Client: The site is a long helical surface where leucines, methionines and aromatic rings lie among charged and polar side chains. How does a binder cover the greasy parts without stranding those polar groups? The target is the flagellar protein FliT from Paenibacillus, and I have a 91-residue minibinder.

Target: MDNLIQELEKLCFAIISRIGEVSYEELLEYTEKRQPVLDKMAIMISENPLTPDQKKGVKNILQNDQEIQSRMIDYKLEASNWLRQRDAVKVQRNAYESSYSFDSMIMDQRK

Starting binder: MEERKISKEEFKEIIEELAEKYIEEFKKLVKEKKSEAESFYKLYLLFIRASFREELEELLISIDVSYSEAREIYEEVERRLKEAYEEFKKQ

Here is the predicted structure of the unmutated complex.
Amino acid sequence: MDNLIQELEKLCFAIISRIGEVSYEELLEYTEKRQPVLDKMAIMISENPLTPDQKKGVKNILQNDQEIQSRMIDYKLEASNWLRQRDAVKVQRNAYESSYSFDSMIMDQRK
Amino acid sequence: MEERKISKEEFKEIIEELAEKYIEEFKKLVKEKKSEAESFYKLYLLFIRASFREELEELLISIDVSYSEAREIYEEVERRLKEAYEEFKKQ
Repeated sequence: MDNLIQELEKLCFAIISRIGEVSYEELLEYTEKRQPVLDKMAIMISENPLTPDQKKGVKNILQNDQEIQSRMIDYKLEASNWLRQRDAVKVQRNAYESSYSFDSMIMDQRK
Repeated sequence: MEERKISKEEFKEIIEELAEKYIEEFKKLVKEKKSEAESFYKLYLLFIRASFREELEELLISIDVSYSEAREIYEEVERRLKEAYEEFKKQ
């Protein structure tokens, strides 16, 4: 259990130390790496409850994960804003194809 | 004061509503910008997995839904998103 908690801490720190620079692809990779650790923890918890120290360690990881979650939501909000703005432009500019690139919008949010 | 736990039925309803919203948004985006379909798929897969944070909390804080039940519900949503993407690619 303690090794799994340490592994989650490492994964979270790798993202948080660069939070303003991470792409959505890097965030997706984080979720892929995180999943097998969570699966193993679930098995071990079904066999033995967490100790108070282990619960504290995981609560600390959840607090760090909140910042990562917020970054994922920022990407979501930017996509939604892009959609609303494009719908307004689309009414005025039927002759224009959707020329705006989703990747270009996301790259602008990486700053 | 007693913290209210989310029942399996309540959790499933919340996740299915989010899934329907995300999948419809994805379908709308790919229709409008076909060249970005893979990027939209990756982004919406990320959004589904971001909701997975509640599963980590269930491991630690309060549970009326087992981890395996939550995993099954989320895996079904991911499968539905992938099917929508694959169906788009056939068109």

Consultant: The structures and binding effects here are computed, not measured, and may be mistaken. Each round makes several replacements in the parent, the best binder so far, so a result belongs to the whole set.

Client: What comes of K33P, A50R and F52Y?

Consultant: Predicted affinity falls sharply, and the variant has no reliable placement on the target. In helix 2, binder Ala50 lies against target Met72 and Phe52 against target Gln35, while loop residue Lys33 has no lasting contact. Arginine may crowd the first site, or proline may strain the loop.

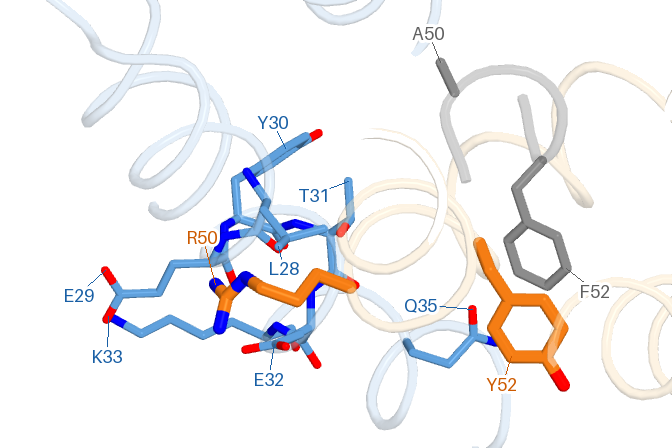
A50R and F52Y overlaid on the parent's pose near target Thr31, Glu32 and Gln35, with old side chains gray, new ones orange and target residues blue. Only one of the repeated predictions is pictured each time, with dashes for its possible hydrogen bonds; the text counts only contacts that most of the models share.

Client: And L45F, F47L and F52Y?

Consultant: This set is far inferior by the score, with no dependable pose. All three sit in helix 2, where Leu45 meets target Leu28 and Phe47 covers target Tyr75 and Lys76. Reshaping several packing residues together may spoil the fit. F52Y recurs, but is not isolated.

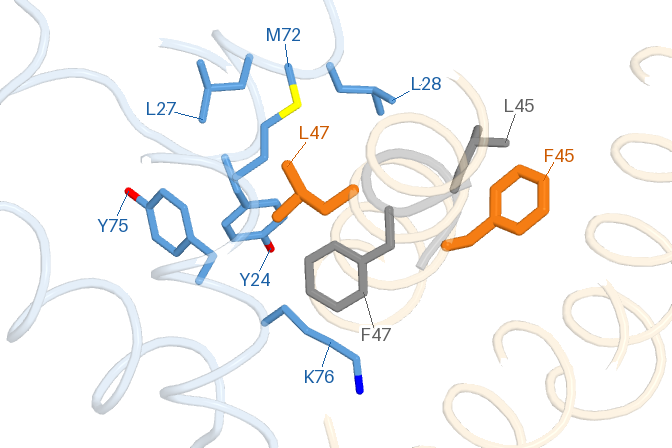
F47L and L45F on the parent's pose, near target Leu28, Tyr75 and Lys76.

Client: Suppose F47L comes with K33R and S62N.

Consultant: The variant is predicted to bind much more weakly, and its position is uncertain. Of the three original residues, only Phe47 steadily touches the target. That invites suspicion, but changes in the loop or at Ser62 in helix 2 could also disturb the binder's own fold.

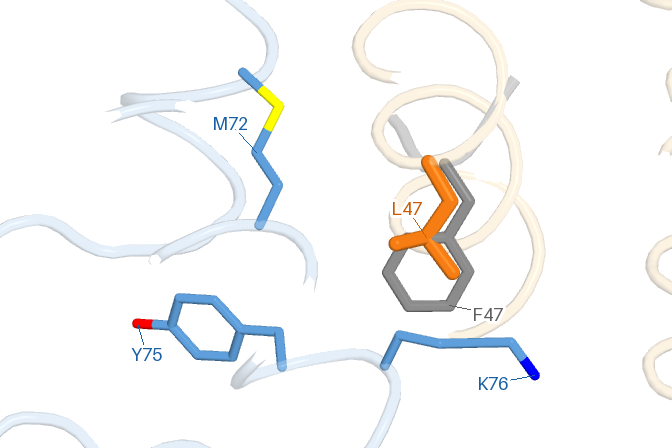
F47L on the parent's pose, beside target Met72, Tyr75 and Lys76.

Client: How do K28Y, F52N and Y67G fare?

Consultant: Predicted binding is far worse. Tyr67 in helix 3 hydrogen-bonds to target Gln35 and Asp39 and packs against target Leu38 and Ala42; glycine keeps none of this. Binder Asn52 only grazes target Arg34, and the pose shifts, bringing binder Glu55 near the like-charged target Asp39. The new Tyr28 in helix 1 reaches target Leu83, evidently too little compensation.

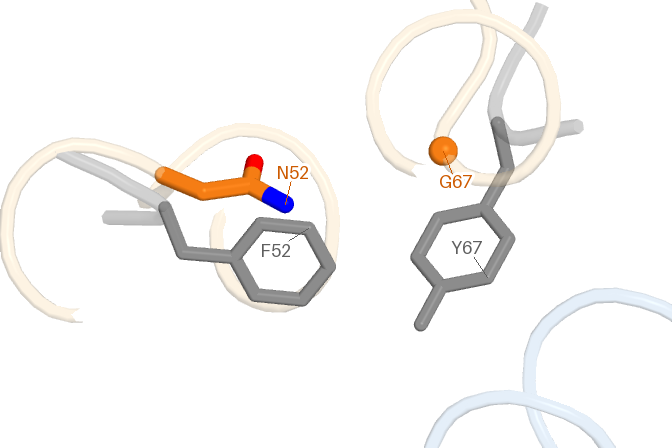
Y67G and F52N, with the old binder laid onto the new pose.

Client: What about E32F, L46N and R71N?

Consultant: Predicted affinity drops steeply, and no trustworthy complex emerges. Leu46 in helix 2 nestles among target Tyr24, Leu27, Leu28 and Met72, a greasy setting likely to suit asparagine poorly. Two salt bridges are also given up: Glu32 in helix 1 to target Arg86, and Arg71 in helix 3 to target Asp39.

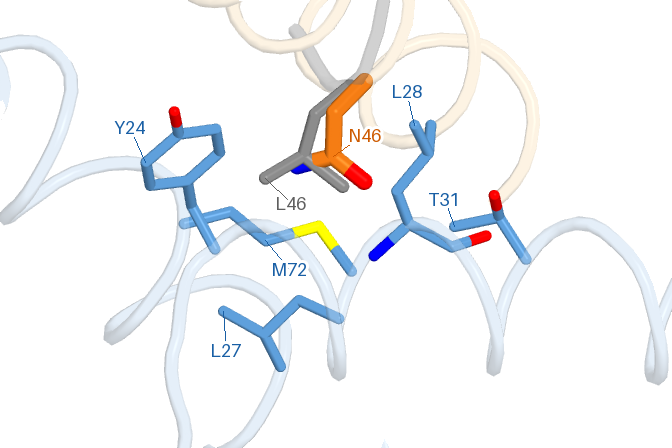
L46N on the parent's pose, among target Tyr24, Leu27, Leu28 and Met72.

Client: Take L43F, L45Q and F52M.

Consultant: They are predicted to bind far worse, without a clear pose. Leu43 in helix 2 rests on target Tyr24 and Tyr75, where a ring may be too bulky. Gln45 would put a polar amide against target Leu28, and Met52 removes the ring beside target Gln35.

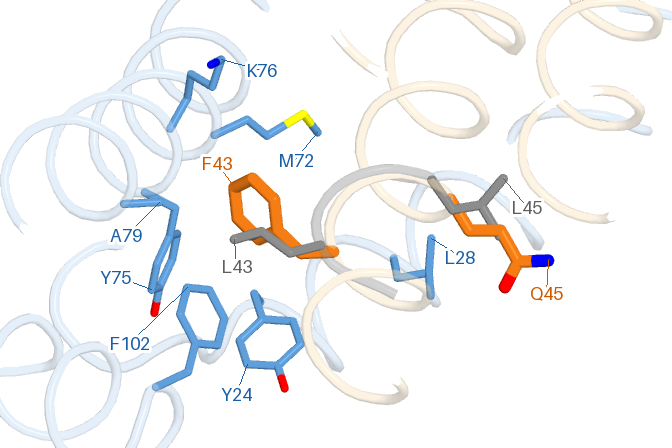
L43F and L45Q on the parent's pose, near target Tyr24, Leu28 and Tyr75.

Client: What happens with K28R, R53S and L60F?

Consultant: Predicted affinity rises, and this becomes the parent. In helix 2, Arg53 leans on target Gln69, whereas the small Ser53 hydrogen-bonds to target Arg34 and Asp65. Leu60 touches target Leu50 and Val58; Phe60 instead spreads over target Leu38, Met41, Ala42 and Ile45. Binder Arg28 has no steady partner here. Better polar pairing or broader hydrophobic cover could explain the gain.

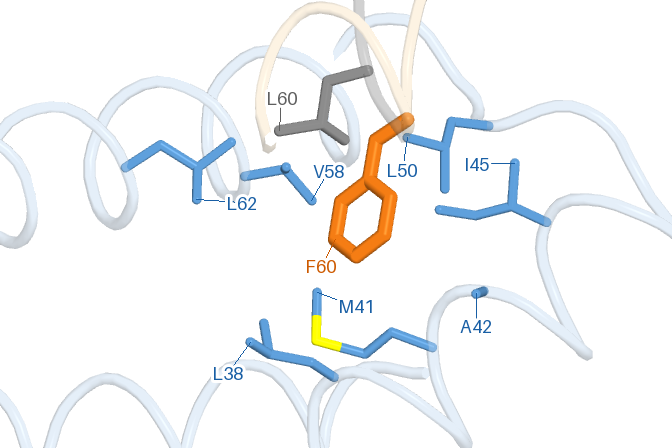
L60F among target Leu38, Met41, Ala42 and Ile45.

Client: And E25Y, E32S and F40M on that parent?

Consultant: The variant is inferior by the score. In helix 1, Tyr25 finds target Leu83, where glutamate only brushes target Lys76. But Ser32 gives up this parent's salt bridge to target Lys90, along with an awkward approach to target Asp87, and Met40 in helix 2 loses phenylalanine's contact with target Trp82. The losses seem to outweigh the gain.

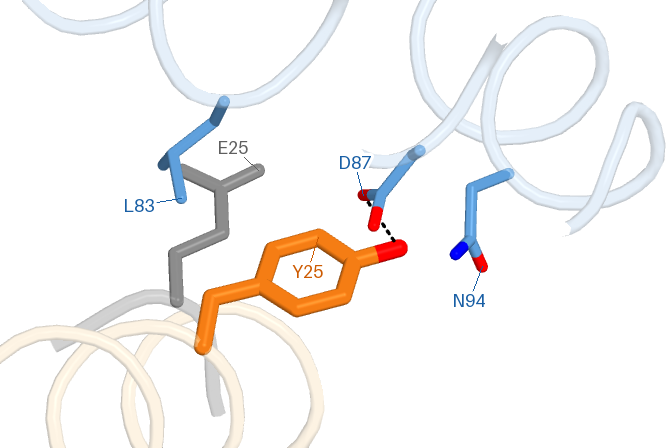
E25Y near target Leu83 and Asp87, with the old binder laid onto the new pose.

Client: What do L43Q, L45F and R71W do?

Consultant: Predicted binding becomes much weaker, with no settled arrangement. The two binder leucines pack against target Tyr24 and Leu28, and now one turns polar and the other bulky. Trp71 also lacks the charge to pair with target Asp39. Any of these could contribute.

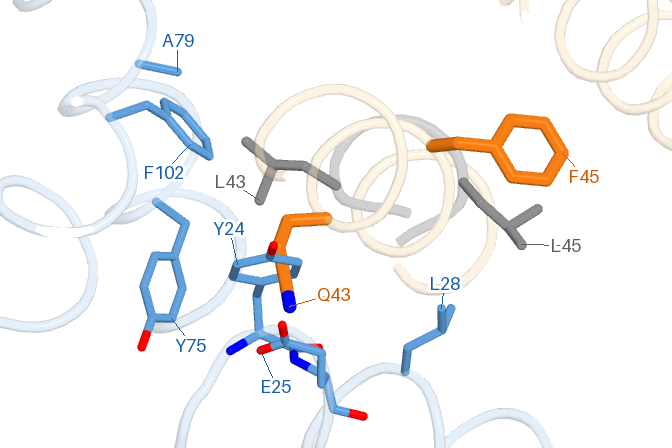
L43Q and L45F on the parent's pose, near target Tyr24 and Leu28.

Client: How about K33Y, L43V and A50E?

Consultant: Predicted affinity is about unchanged, so the parent stays. Val43 keeps the contact with target Tyr24, and position 33 moves from target Trp82 to Arg86. Glu50 still touches target Met72 and adds target Gln69 and Ile73, so size alone is unlikely to explain the earlier result with arginine there. Elsewhere, binder Lys42 gains a salt bridge to target Glu25 while binder Tyr22 leaves target Lys76.

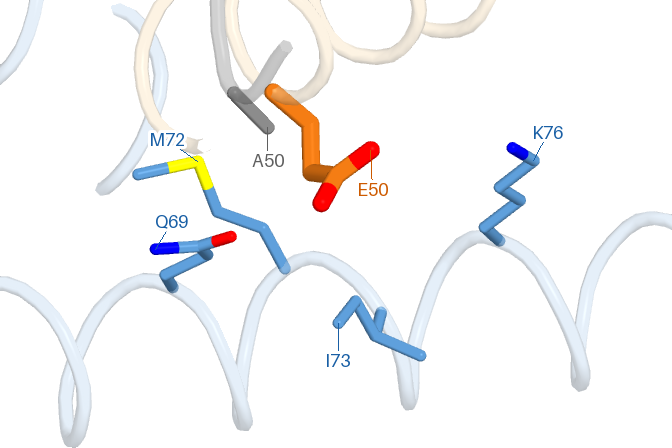
A50E beside target Gln69, Met72 and Ile73.

Client: And E32A, F47L and F60L?

Consultant: The score is roughly level, and the parent is kept. Ala32 trades its charge interactions for packing on target Trp82 and Arg86. Leu47 keeps target Lys76 but loses Tyr75, and Leu60 keeps target Ala42 and Ile45 but loses Leu38 and Met41. So F47L can be tolerated, and Phe60 may not be the main source of the earlier gain.

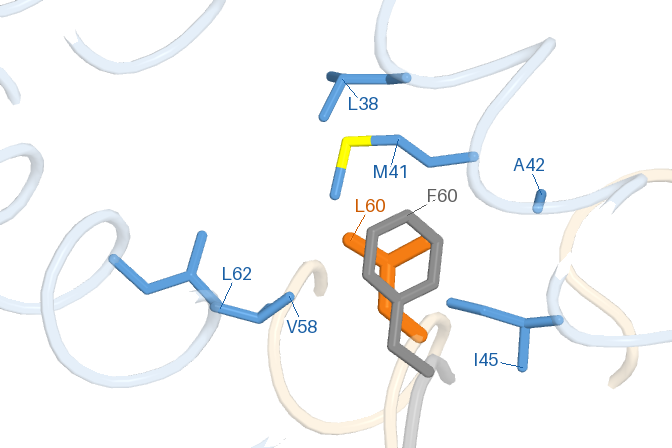
F60L near target Leu38, Met41, Ala42 and Ile45.

Client: What follows from K42Y, S53L and R71S?

Consultant: A large fall in predicted affinity, with the pose left in doubt. Leucine cannot make Ser53's hydrogen bonds to target Arg34 and Asp65, and Ser71 cannot form a salt bridge to target Asp39. Tyrosine may also fit poorly where Lys42, in helix 2, lies along target Tyr24 and Leu28.

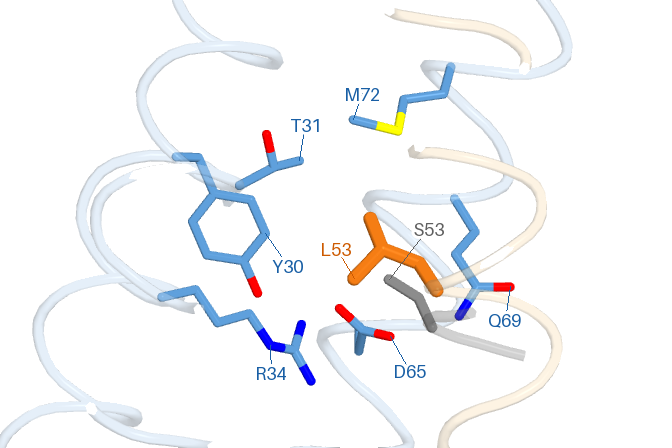
S53L near target Arg34, Asp65 and Gln69.

Client: Consider Y22F, E36Y and R71F.

Consultant: That variant is greatly inferior by the score and has no convincing placement. Tyr22 in helix 1 packs on target Lys76 and loses just its hydroxyl, while loop residue Glu36 has no regular partner. The clearest chemical loss is again the positive charge facing target Asp39.

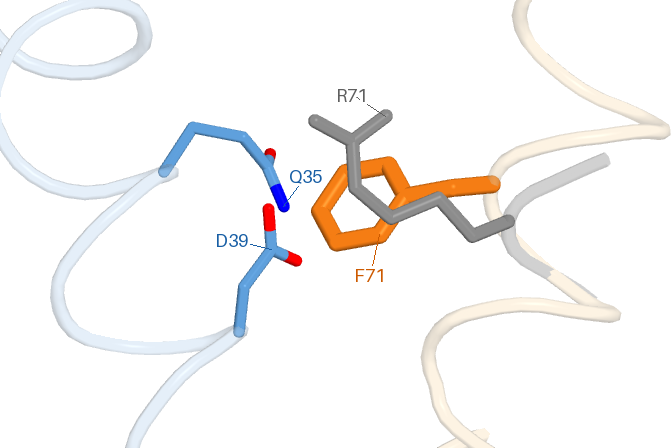
R71F on the parent's pose, beside target Gln35 and Asp39.

Client: What about F60L, R71K and F88L?

Consultant: It is predicted to bind about as well as the parent, which stays. Lys71 loses arginine's packing on target Gln35 but preserves the salt bridge to target Asp39, supporting the idea that charge matters there. Leu60 again covers target Ala42 and Ile45. Position 88 in helix 3 has no steady contact either way.

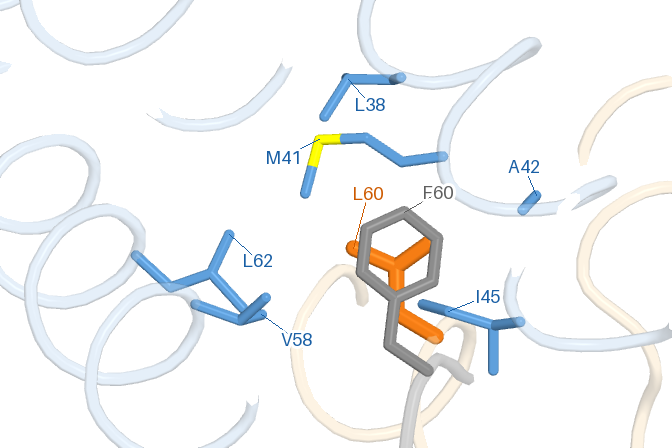
F60L beside target Met41, Ala42 and Ile45.

Client: And F47H, F60S and R71F?

Consultant: Predicted affinity falls a long way, and no reliable pose remains. His47 brings a more polar ring to target Tyr75 and Lys76. Ser60 probably leaves the hydrophobic patch around target Ile45 uncovered, unlike leucine, and Phe71 removes the charge partner of target Asp39.

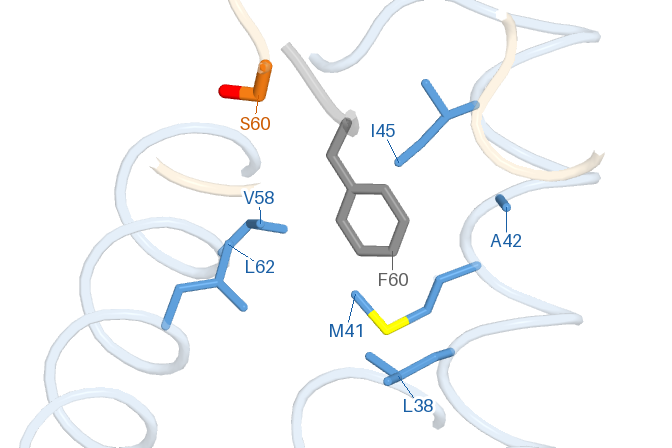
F60S on the parent's pose, near target Leu38, Met41, Ala42 and Ile45.

Client: How do L29A, E55G and Y85L turn out?

Consultant: The variant is predicted to bind more tightly and becomes the parent. Leu29 in helix 1 packs on target Trp82 and Leu83, which alanine only skims, while binder Glu32 gains contact with Trp82. Positions 55 in helix 2 and 85 in helix 3 have no steady target contact before or after. A smaller residue may let helix 1 settle differently, but the contacts do not really explain the gain.

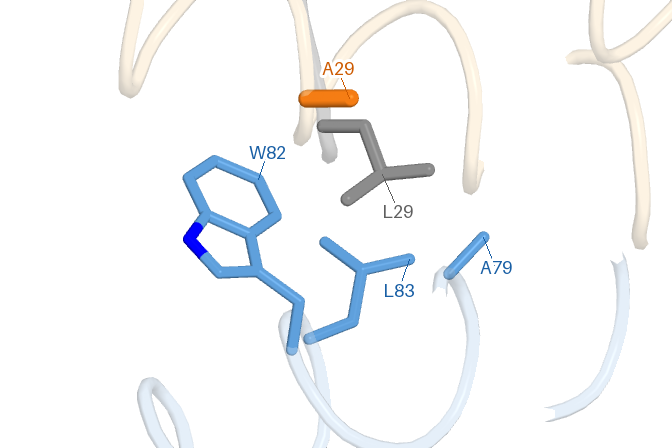
L29A near target Ala79, Trp82 and Leu83.

Client: From there, what of A29Y, R49L and R71N?

Consultant: Predicted binding is much worse, with no secure placement. Arg49 in helix 2 packs on target Leu28, hydrogen-bonds to target Thr31 and forms a salt bridge with target Glu32; leucine could supply only packing. Asn71 drops the charge facing target Asp39, and Tyr29 may crowd target Trp82 and Leu83.

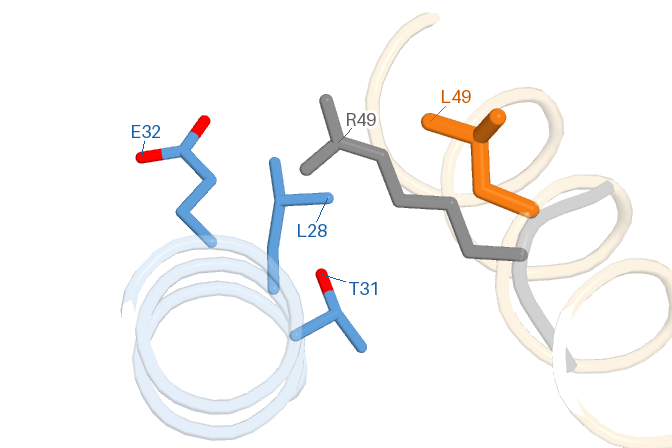
R49L on the parent's pose, near target Leu28, Thr31 and Glu32.

Client: And S39K, R71K and Y74F?

Consultant: This one is predicted to bind more weakly. Lys39 in helix 2 packs on target Tyr24, which serine hardly reaches. Lys71 keeps its salt bridge, and position 74 in helix 3 stays without steady contact. Despite some new contacts elsewhere, binder Phe47 loses target Tyr75 and Ala79, and binder Glu32 loses its packing on target Arg86.

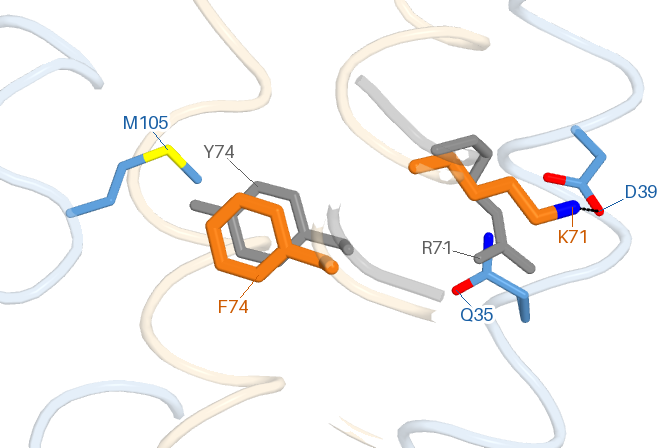
R71K and Y74F near target Gln35 and Asp39.

Client: What about E32A, S39K and E54Q?

Consultant: Predicted affinity falls. Ala32 keeps target Trp82 but loses the salt bridge to target Arg86, and position 54 in helix 2 makes only glancing contact either way. Lys39 again meets target Tyr24 while binder Phe47 leaves target Tyr75 and Ala79. Since E32A and R71K each appear in a level round, the shared S39K is a plausible cause of both declines, though it is never tested alone.

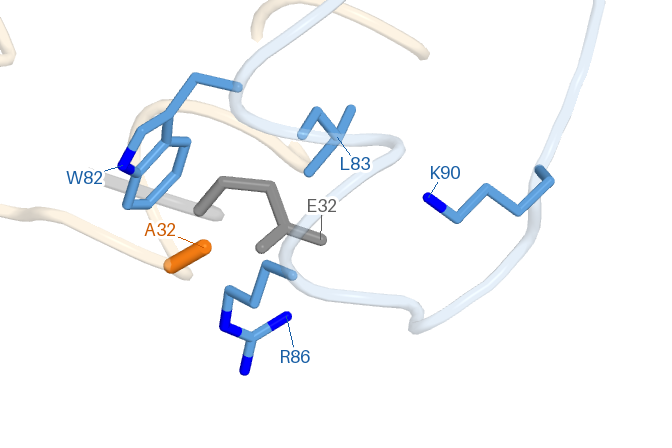
E32A near target Trp82, Leu83 and Arg86.

Client: Which design is best overall?

Consultant: The one carrying K28R, R53S and L60F together with L29A, E55G and Y85L. It is predicted to bind better than the start, with a confidently modelled interface in which binder Arg28 now pairs with target Asp87.

Final binder: MEERKISKEEFKEIIEELAEKYIEEFKRAVKEKKSEAESFYKLYLLFIRASFSEGLEELFISIDVSYSEAREIYEEVERRLKEALEEFKKQ

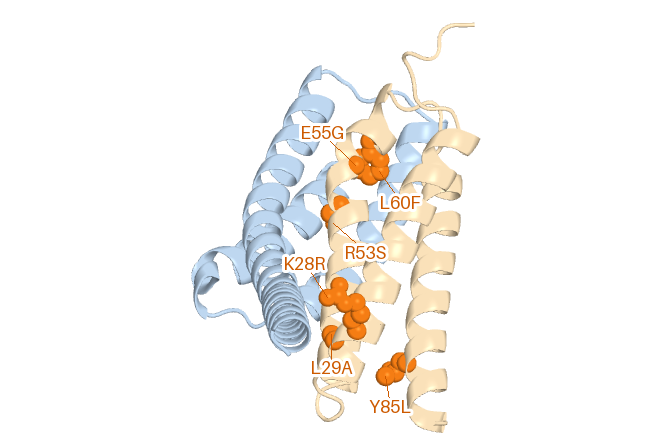
The final complex, with the target pale blue, the binder pale orange and side chains that differ from the start as orange spheres.

Client: So what does this target want from a binder?

Consultant: The predictions favor a hydrophobic face on helix 2 with matched polar groups alongside. Binder Leu45 and Leu46 cover the region around target Leu28, position 43 takes leucine or valine against target Tyr24, and position 47 takes phenylalanine or leucine near target Lys76. Position 60 suits either of those two over target Ala42 and Ile45, with binder Leu56 nearby on target Leu38 and Leu62.

For polar partners, they favor Arg49 facing target Thr31 and Glu32, Ser53 by target Arg34, Tyr67 bonding to target Gln35 and Asp39, and arginine or lysine at 71. Every set that removes that last charge is far inferior by the score. Around target Trp82, the best design uses Phe40, Glu32 and a small Ala29.

They weigh against polar replacements at 43, 45, 46 and 60, rings at 43 and 45, lysine at 39, and replacing Phe52, although that residue makes no steady contact in the final model. All of these lessons come from grouped replacements, so each single-position preference remains an inference.